# Nanobody mutations against GroES

The target was the co-chaperonin GroES from *Bacteroides fragilis*: MNIKPLADRVLILPAPAEEKTIGGIIIPDTAKEKPLKGEVVAVGHGTKDEEMVLKAGDTVLYGKYAGTELEVEGTKYLIMRQSDVLAVLG

The starting nanobody, numbered sequentially along its chain, was: EVQLVESGGGLVQPGGSLTLSCAASGSISNAVLKAWYRQAPGKKRELVAGIYAFGDTRYADSVKGRFTISRDNAKNSVYLQMNSLRAEDTAVYYCAVRRFFRGEPHHWGQGTLVTVSS

The predicted pose of the binder on its target:
Amino acid sequence: MNIKPLADRVLILPAPAEEKTIGGIIIPDTAKEKPLKGEVVAVGHGTKDEEMVLKAGDTVLYGKYAGTELEVEGTKYLIMRQSDVLAVLG
Amino acid sequence: EVQLVESGGGLVQPGGSLTLSCAASGSISNAVLKAWYRQAPGKKRELVAGIYAFGDTRYADSVKGRFTISRDNAKNSVYLQMNSLRAEDTAVYYCAVRRFFRGEPHHWGQGTLVTVSS
């Protein structure tokens, strides 16, 4: 199962969910959706109107509802347009 | 568990070429990243080249244009073509795979020595 993002799409490996503790108590992130972190693992060739600036290896932030989930050989990925990515982390 | 075995290292003159091979004992087709690292004496291990699960690649700046990573999923193998070798490329080269989000690779080979010397 080979996957190549088409057009301006990127394939993202989501970071594992983080537990956040305050005073030693685990607080689930249930009240406000924070941006999620991921690693770009594949990029499309772009379009006439959208040159790709993301590249494999970039760590990115994206919104919880961005993209479409897919699973390949037991690993979950997200596919989304480059414009749906919020930021690249340094 | 999966074992990685490197081969192809040796002594080569500056400007020469070598091809490193890494054979896995089982399937590595689902690894997120397959990579070559190297460690020169007295230095920290560094990423040389990586190939992501679906074919995208990345290279250290010091090797761009000279080294090419490739893979053959049917043979559970990863390769590093090294051209225009320099003395600073002298190191032990390690094959590695990572199955998950960024971090240290989960599986390492034993390493193969590459010496670039007149």
């Amino acid at each position: 199962m080979n996957i190549k993002p088409l057009a301006d799409r990127v394939l993202i490996l989501p970071a594992p969910a983080e537990e956040k503790t305050i005073g030693g108590i685990i607080i689930p992130d249930t009240a406000k959706e924070k941006p999620l972190k991921g690693e770009v693992v594949a990029v499309g060739h772009g379009t006439k109107d959208e040159e790709m600036v993301l590249k494999a290896g970039d760590t990115v932030l994206y919104g919880k509802y961005a993209g479409t989930e897919l699973e390949v050989e037991g690993t979950k990925y997200l596919i989304m347009r480059q414009s749906d990515v919020l930021a690249v982390l340094g | 568990e999966v074992q990685l075995v490197e081969s192809g290292g040796g002594l080569v003159q500056p400007g020469g070429s070598l091809t490193l091979s890494c054979a896995a004992s089982g399937s590595i087709s689902n690894a997120v990243l397959k990579a070559w690292y190297r460690q020169a004496p007295g230095k920290k291990r560094e990423l040389v080249a990586g190939i992501y699960a679906f074919g995208d690649t990345r290279y250290a700046d010091s090797v761009k244009g000279r080294f090419t990573i490739s893979r053959d999923n049917a043979k559970n193998s990863v390769y590093l073509q090294m051209n225009s070798l320099r003395a600073e490329d002298t190191a032990v080269y390690y094959c590695a795979v990572r199955r998950f989000f960024r971090g240290e690779p989960h599986h390492w080979g034993q390493g193969t020595l590459v010496t670039v010397s007149s």

None of these binders was made or tested, so all structures and binding effects are predictions.

## Phe52, Glu98 and Ala102

In simulations, the mutant with phenylalanine in place of Tyr52, glutamate in place of Arg98 and alanine in place of Arg102 was predicted to bind far less favorably than the starting sequence. All three original residues had touched the target's Glu39, through a hydrogen bond, a salt bridge and packing, respectively. No reliable pose emerged, perhaps because Glu98 brought a negative charge toward that acidic side chain.

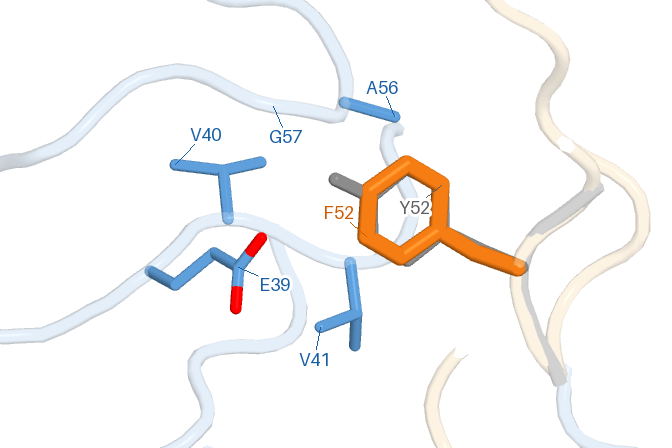
Phenylalanine (orange) in place of Tyr52 (gray), overlaid on the earlier pose, with target Glu39 and Val41 in blue. The close-ups each come from a single predicted structure, whose polar contacts are dashed; the text counts only contacts that most of the models share.

## Tyr54 and Met101

The binder with tyrosine in place of Phe54 and methionine in place of Phe101 was expected to bind far less avidly than the starting sequence. Phe54 had rested against the target's Asn2, Ile3, Leu11, Val72 and Tyr77, a largely hydrophobic patch where a hydroxyl may be costly to bury. Methionine also removed a flat ring from CDR3, and the mutant's placement was uncertain.

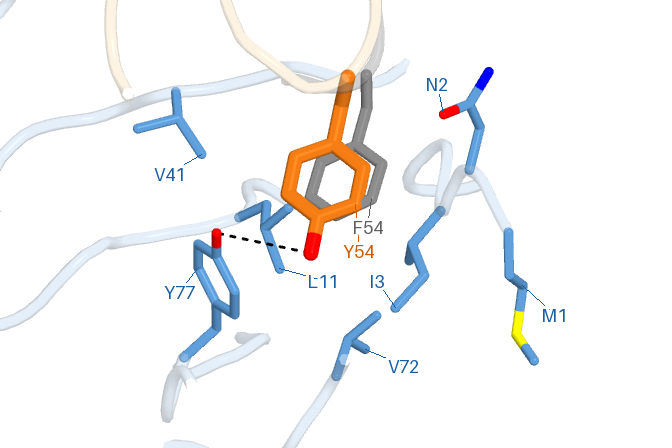
Tyrosine in place of Phe54, with target Ile3, Leu11, Val72 and Tyr77.

## Phe56 and Asn98

There was reason to expect that phenylalanine in place of Asp56 and asparagine in place of Arg98 made binding much weaker. The model found no convincing complex. Phenylalanine cannot reproduce Asp56's hydrogen bond to the backbone of target Val43, and neutral asparagine cannot form Arg98's salt bridge.

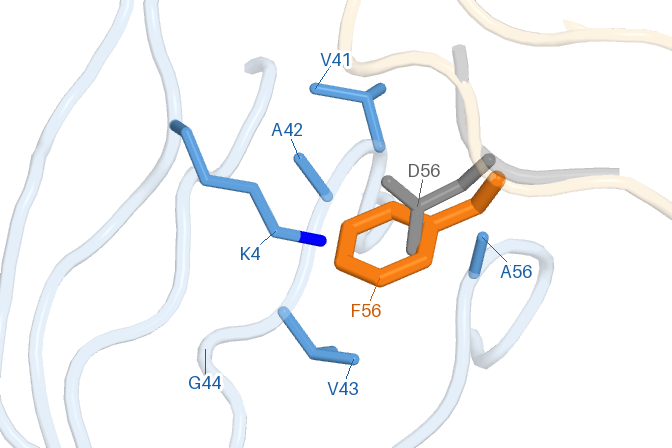
Phenylalanine in place of Asp56, overlaid on the earlier pose beside target Ala42 and Val43.

## Phe32, Leu54 and Val101

With phenylalanine in place of Val32, leucine in place of Phe54 and valine in place of Phe101, predicted binding worsened sharply. Val32 had touched target Leu13, where a ring might be crowded, while the other mutations removed two well-packed rings. Without a dependable pose, these explanations remained guesses.

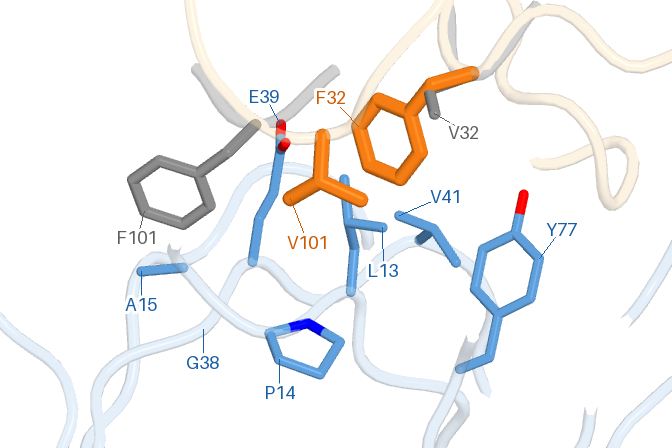
Valine in place of Phe101 and phenylalanine in place of Val32, overlaid on the earlier pose near target Leu13 and Glu39.

## Ala32, Leu54 and Leu101

In the modelled complex, the mutant with alanine in place of Val32 and leucine in place of both Phe54 and Phe101 bound far less favorably than the starting sequence. Its position was unresolved. All three side chains stayed hydrophobic but shrank, suggesting that size and shape mattered too.

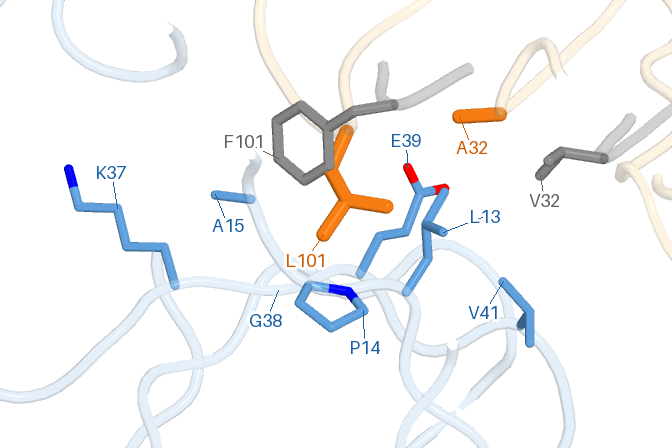
Leucine in place of Phe101 and alanine in place of Val32, with target Leu13 and Ala15.

## Ser30 and Tyr101

The binder with serine in place of Asn30 and tyrosine in place of Phe101 was predicted to bind more avidly than the starting sequence. Ser30 kept the contact with target Glu73. Tyr101 still lay against the target's Ala15, Pro16, Gly38 and Glu39, but traded Lys37 for Leu13 and Pro14. Elsewhere, binder Asp56 gained a salt bridge to target Lys4.

The ring's broader footprint plausibly helped, although neither mutation was tried alone. Both were carried forward into the parent sequence, the base for subsequent mutants.

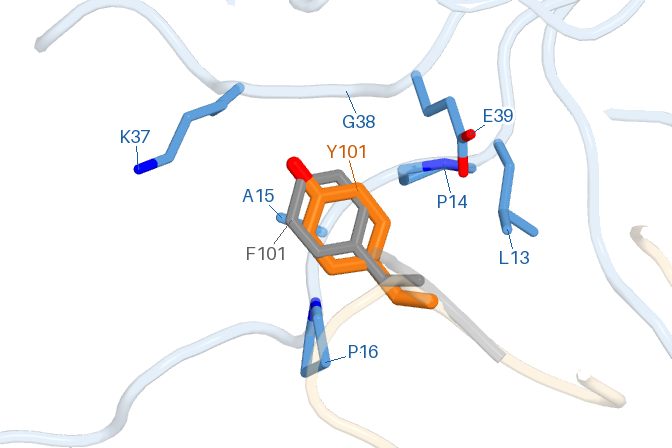
Tyrosine in place of Phe101, with target Leu13, Pro14, Ala15 and Pro16.

## Phe52, Asn56 and Phe101

Phenylalanine in place of both Tyr52 and Tyr101, with asparagine in place of Asp56, was expected to make binding much weaker. The mutant had no trustworthy pose. It lacked two hydroxyls and the charge that had paired with target Lys4, and those losses could not be separated.

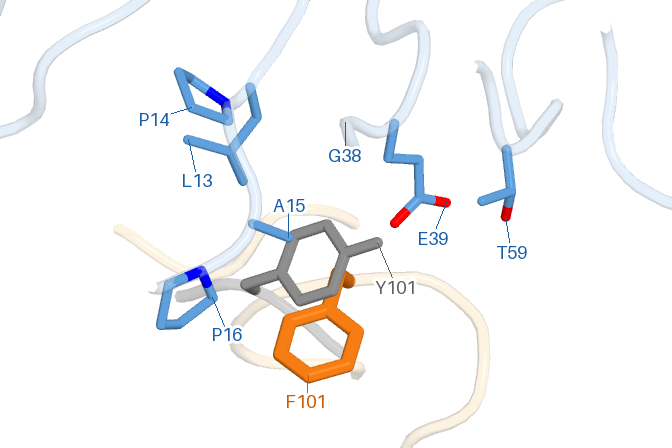
Phenylalanine in place of Tyr101, with target Leu13, Pro14 and Pro16.

## Met29, Gly56 and Tyr58

With methionine in place of Ser29, glycine in place of Asp56 and tyrosine in place of Arg58, computed binding worsened greatly. Ser29 had only grazed target Glu73, and Arg58 had leaned on target Gly57. Asp56 had more to lose, with its salt bridge and hydrogen bond, but no clear complex emerged to confirm that reading.

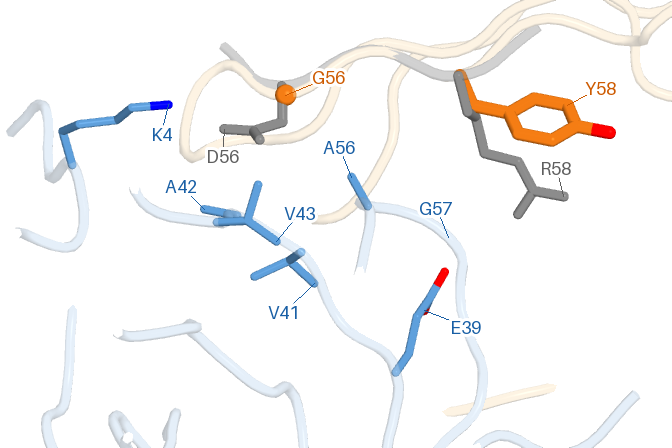
Glycine in place of Asp56 and tyrosine in place of Arg58, overlaid on the earlier pose near target Lys4 and Gly57.

## Met34, Phe101 and Pro102

In simulations, the mutant with methionine in place of Lys34, phenylalanine in place of Tyr101 and proline in place of Arg102 was predicted to bind less favorably than the parent sequence. Position 34 made no consistent contact before or after. Phe101 retained only target Pro16, and binder Ser30 left target Glu73.

Pro102 sat against the target's Leu13 and Glu39, but lacked arginine's salt bridge to Glu39 and hydrogen bonds to target Thr59 and the Gly57 backbone. The new packing apparently did not repay the losses.

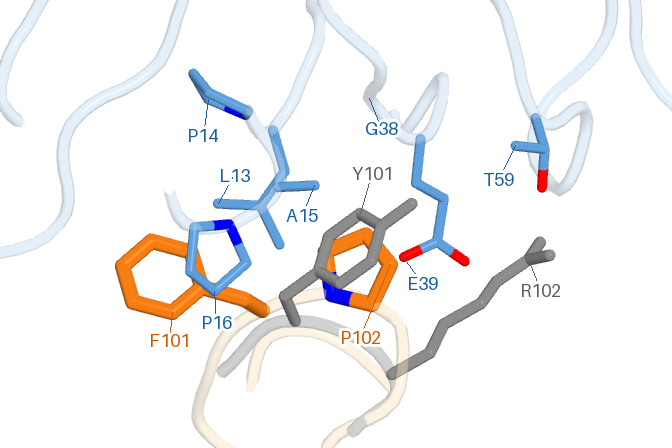
Phenylalanine in place of Tyr101 and proline in place of Arg102, with target Pro16 and Glu39.

## Ala32, Gly56 and Val102

The binder with alanine in place of Val32, glycine in place of Asp56 and valine in place of Arg102 was expected to bind far less avidly than the parent sequence. It could not be placed reliably. A contacting side chain shrank in every CDR, probably sacrificing both packing on target Leu13 and polar bonds.

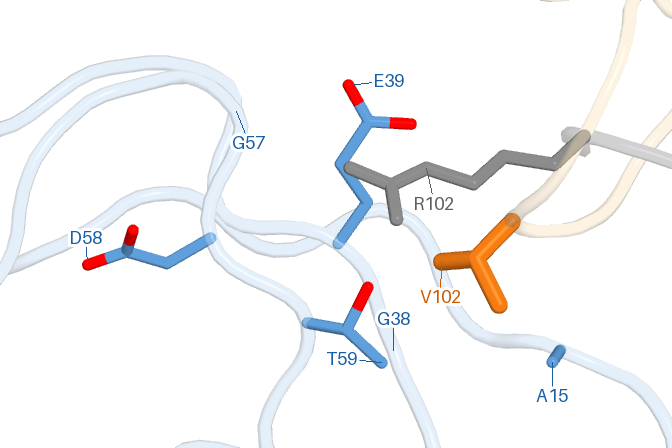
Valine in place of Arg102, with target Glu39, Gly57 and Thr59.

## Asn52, Gly98 and Tyr100

There was reason to expect that asparagine in place of Tyr52, glycine in place of Arg98 and tyrosine in place of Phe100 made binding much weaker. Phe100 had merely brushed target Leu13, so losing the ring at 52 and the salt bridge at 98 seemed likelier causes. The bound arrangement was unclear.

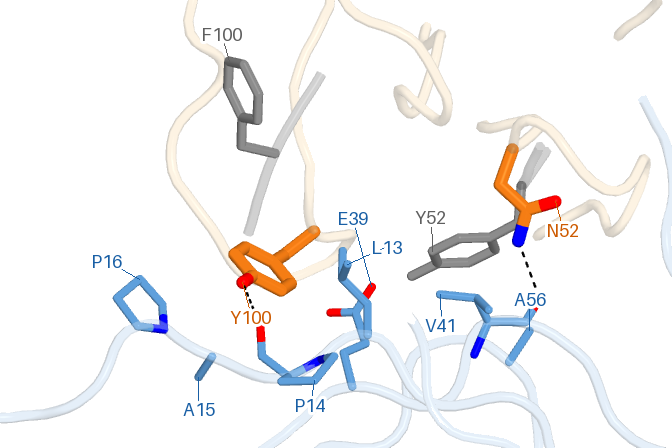
Asparagine in place of Tyr52 and tyrosine in place of Phe100, with target Leu13, Glu39 and Val41.

## Tyr58, Lys98 and Met101

With tyrosine in place of Arg58, lysine in place of Arg98 and methionine in place of Tyr101, predicted binding worsened steeply. No credible pose was found. Lysine kept the positive charge but may not have matched arginine's reach toward target Glu39, and methionine offered the target's prolines no aromatic face.

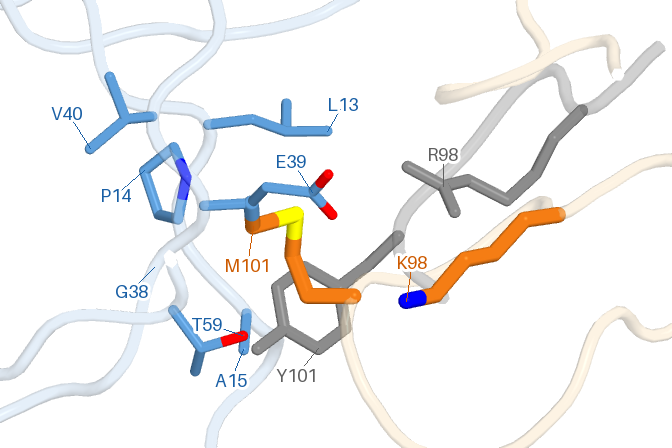
Methionine in place of Tyr101 and lysine in place of Arg98, with target Pro14 and Glu39.

## Val53 and Gln58

In the modelled complex, the mutant with valine in place of Ala53 and glutamine in place of Arg58 bound about as favorably as the parent sequence. Val53 kept a faint contact with target Tyr77 and added others at Met1 and Asn2. Gln58 only skimmed the target's Ala56 and Gly57, where arginine had packed against Gly57. Such light contacts seemed to matter little, and the parent sequence was retained.

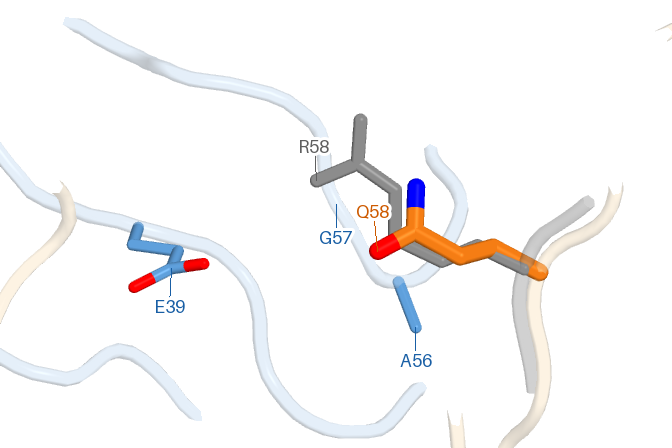
Glutamine in place of Arg58, with target Ala56 and Gly57.

## Ile32, Phe52 and Ile53

The binder with isoleucine in place of both Val32 and Ala53, and phenylalanine in place of Tyr52, was predicted to bind more avidly than the parent sequence. The longer Ile32 reached target Tyr77 as well as Leu13, while Ile53 made only glancing contacts. Phe52 lost the hydrogen bond to target Glu39 but stayed against the target's Val41, Ala56 and Gly57, so that bond appeared dispensable here.

Binder Arg58 exchanged its packing on target Gly57 for a salt bridge to target Asp58 and a hydrogen bond to the Ala56 backbone. The backbone of binder Arg102 gained a hydrogen bond to target Glu39, while Ser30 lost its contact. These shifts may have contributed, and all three mutations were carried forward.

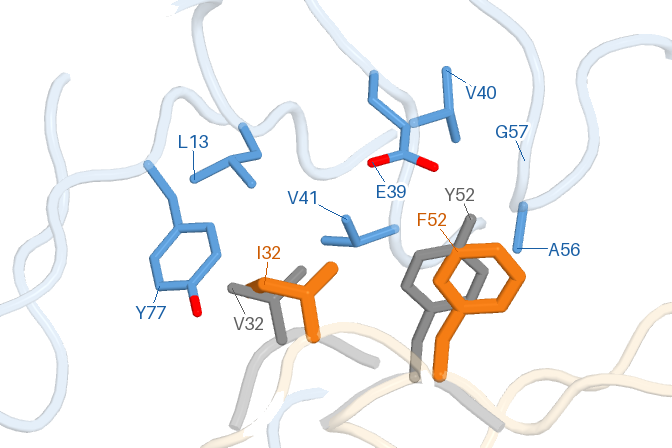
Phenylalanine in place of Tyr52 and isoleucine in place of Val32, with target Leu13, Val41 and Tyr77.

## Met32, Val52 and Asn98

Methionine in place of Ile32, valine in place of Phe52 and asparagine in place of Arg98 were expected to make binding much weaker. The model did not settle on a complex. Valine was probably too small to cover the surface around target Val41, and Arg98's salt bridge was again removed.

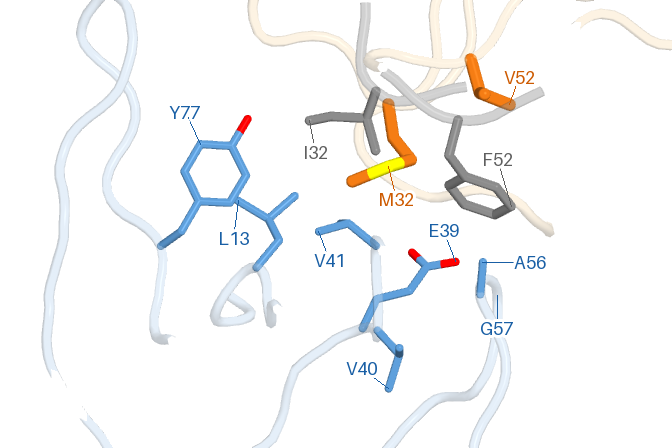
Methionine in place of Ile32 and valine in place of Phe52, with target Leu13 and Val41.

## Trp52 and Gly100

With tryptophan in place of Phe52 and glycine in place of Phe100, computed binding improved. Trp52 kept the packing on the target's Val41, Ala56 and Gly57 and restored a hydrogen bond to Glu39. Indole combines a broad ring with an NH donor, a plausible match for a nonpolar surface beside a carboxylate.

Position 100 touched the target only lightly before and after, though glycine may have helped by letting CDR3 adjust. Both mutations joined the parent sequence.

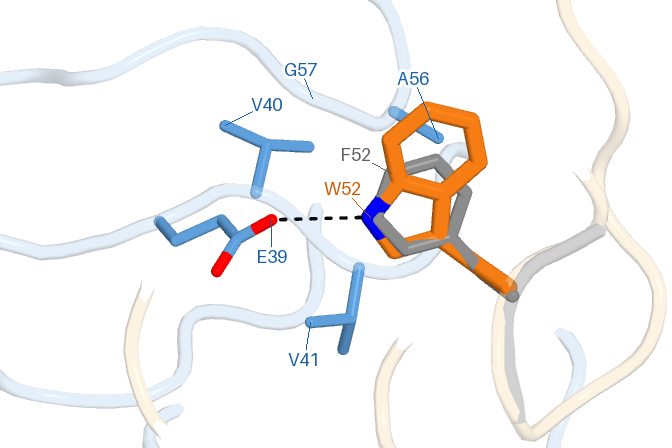
Tryptophan in place of Phe52, with target Glu39, Val41, Ala56 and Gly57.

## Val32, Tyr54 and Asn56

In simulations, the mutant with valine in place of Ile32, tyrosine in place of Phe54 and asparagine in place of Asp56 was predicted to bind far less favorably than the parent sequence. Its pose was uncertain. Valine had served in earlier parents, so suspicion fell on the hydroxyl added near the target's hydrophobic patch and the altered group facing the backbone of target Val43.

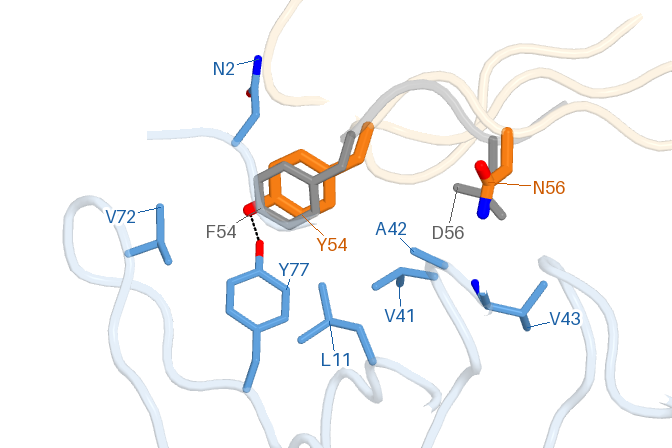
Tyrosine in place of Phe54 and asparagine in place of Asp56, with target Leu11, Val43 and Tyr77.

## Arg52, Asp54 and His101

The binder with arginine in place of Trp52, aspartate in place of Phe54 and histidine in place of Tyr101 was expected to bind far less avidly than the parent sequence. No well-defined complex emerged. Three packing residues became charged or more polar, probably a poor match for the target's Val41, Leu11 and Leu13.

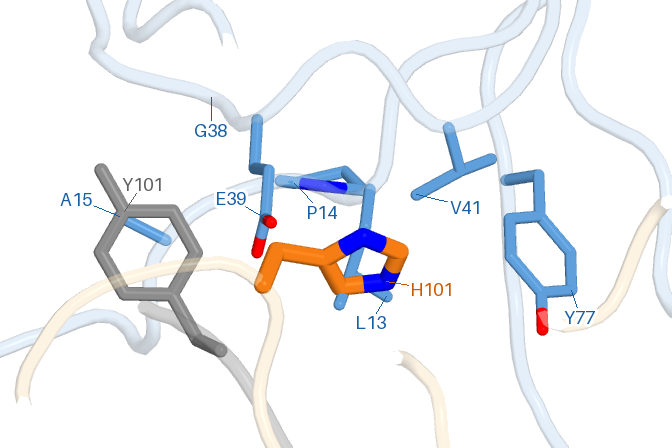
Histidine in place of Tyr101, overlaid on the earlier pose near target Leu13 and Pro14.

## What GroES wants from a binder

The best design, predicted to bind far better than the start, was: EVQLVESGGGLVQPGGSLTLSCAASGSISSAILKAWYRQAPGKKRELVAGIWIFGDTRYADSVKGRFTISRDNAKNSVYLQMNSLRAEDTAVYYCAVRRGYRGEPHHWGQGTLVTVSS

It carried Ser30, Ile32, Trp52, Ile53, Gly100 and Tyr101.

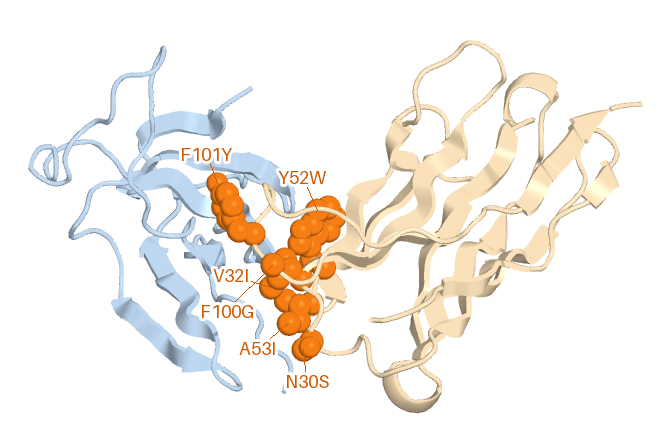
The final complex, with GroES pale blue, the nanobody pale orange and side chains that differ from the start as orange spheres.

The predictions favored three aromatic anchors on the binder: Trp52 packing on target Val41 and hydrogen bonding to Glu39, Phe54 on the hydrophobic patch around target Leu11, and Tyr101 along the target's Leu13 to Pro16. Ile32 added a branched hydrophobic contact with target Leu13.

Among the binder's polar residues, they favored Arg98 paired with target Glu39 and Asp56 bonded to the backbone of target Val43. Arg58 paired with target Asp58, though it had seemed replaceable earlier, and Arg102 ultimately held target Glu39 through its backbone. Binder Lys64 sat near target Lys55, a possible repulsion left unexplored.

The predictions argued against non-aromatic residues at 52 or 101 and against replacing Phe54, Asp56, Arg98 or Arg102. Because mutations always came in groups, this advice reflects recurring patterns rather than isolated effects.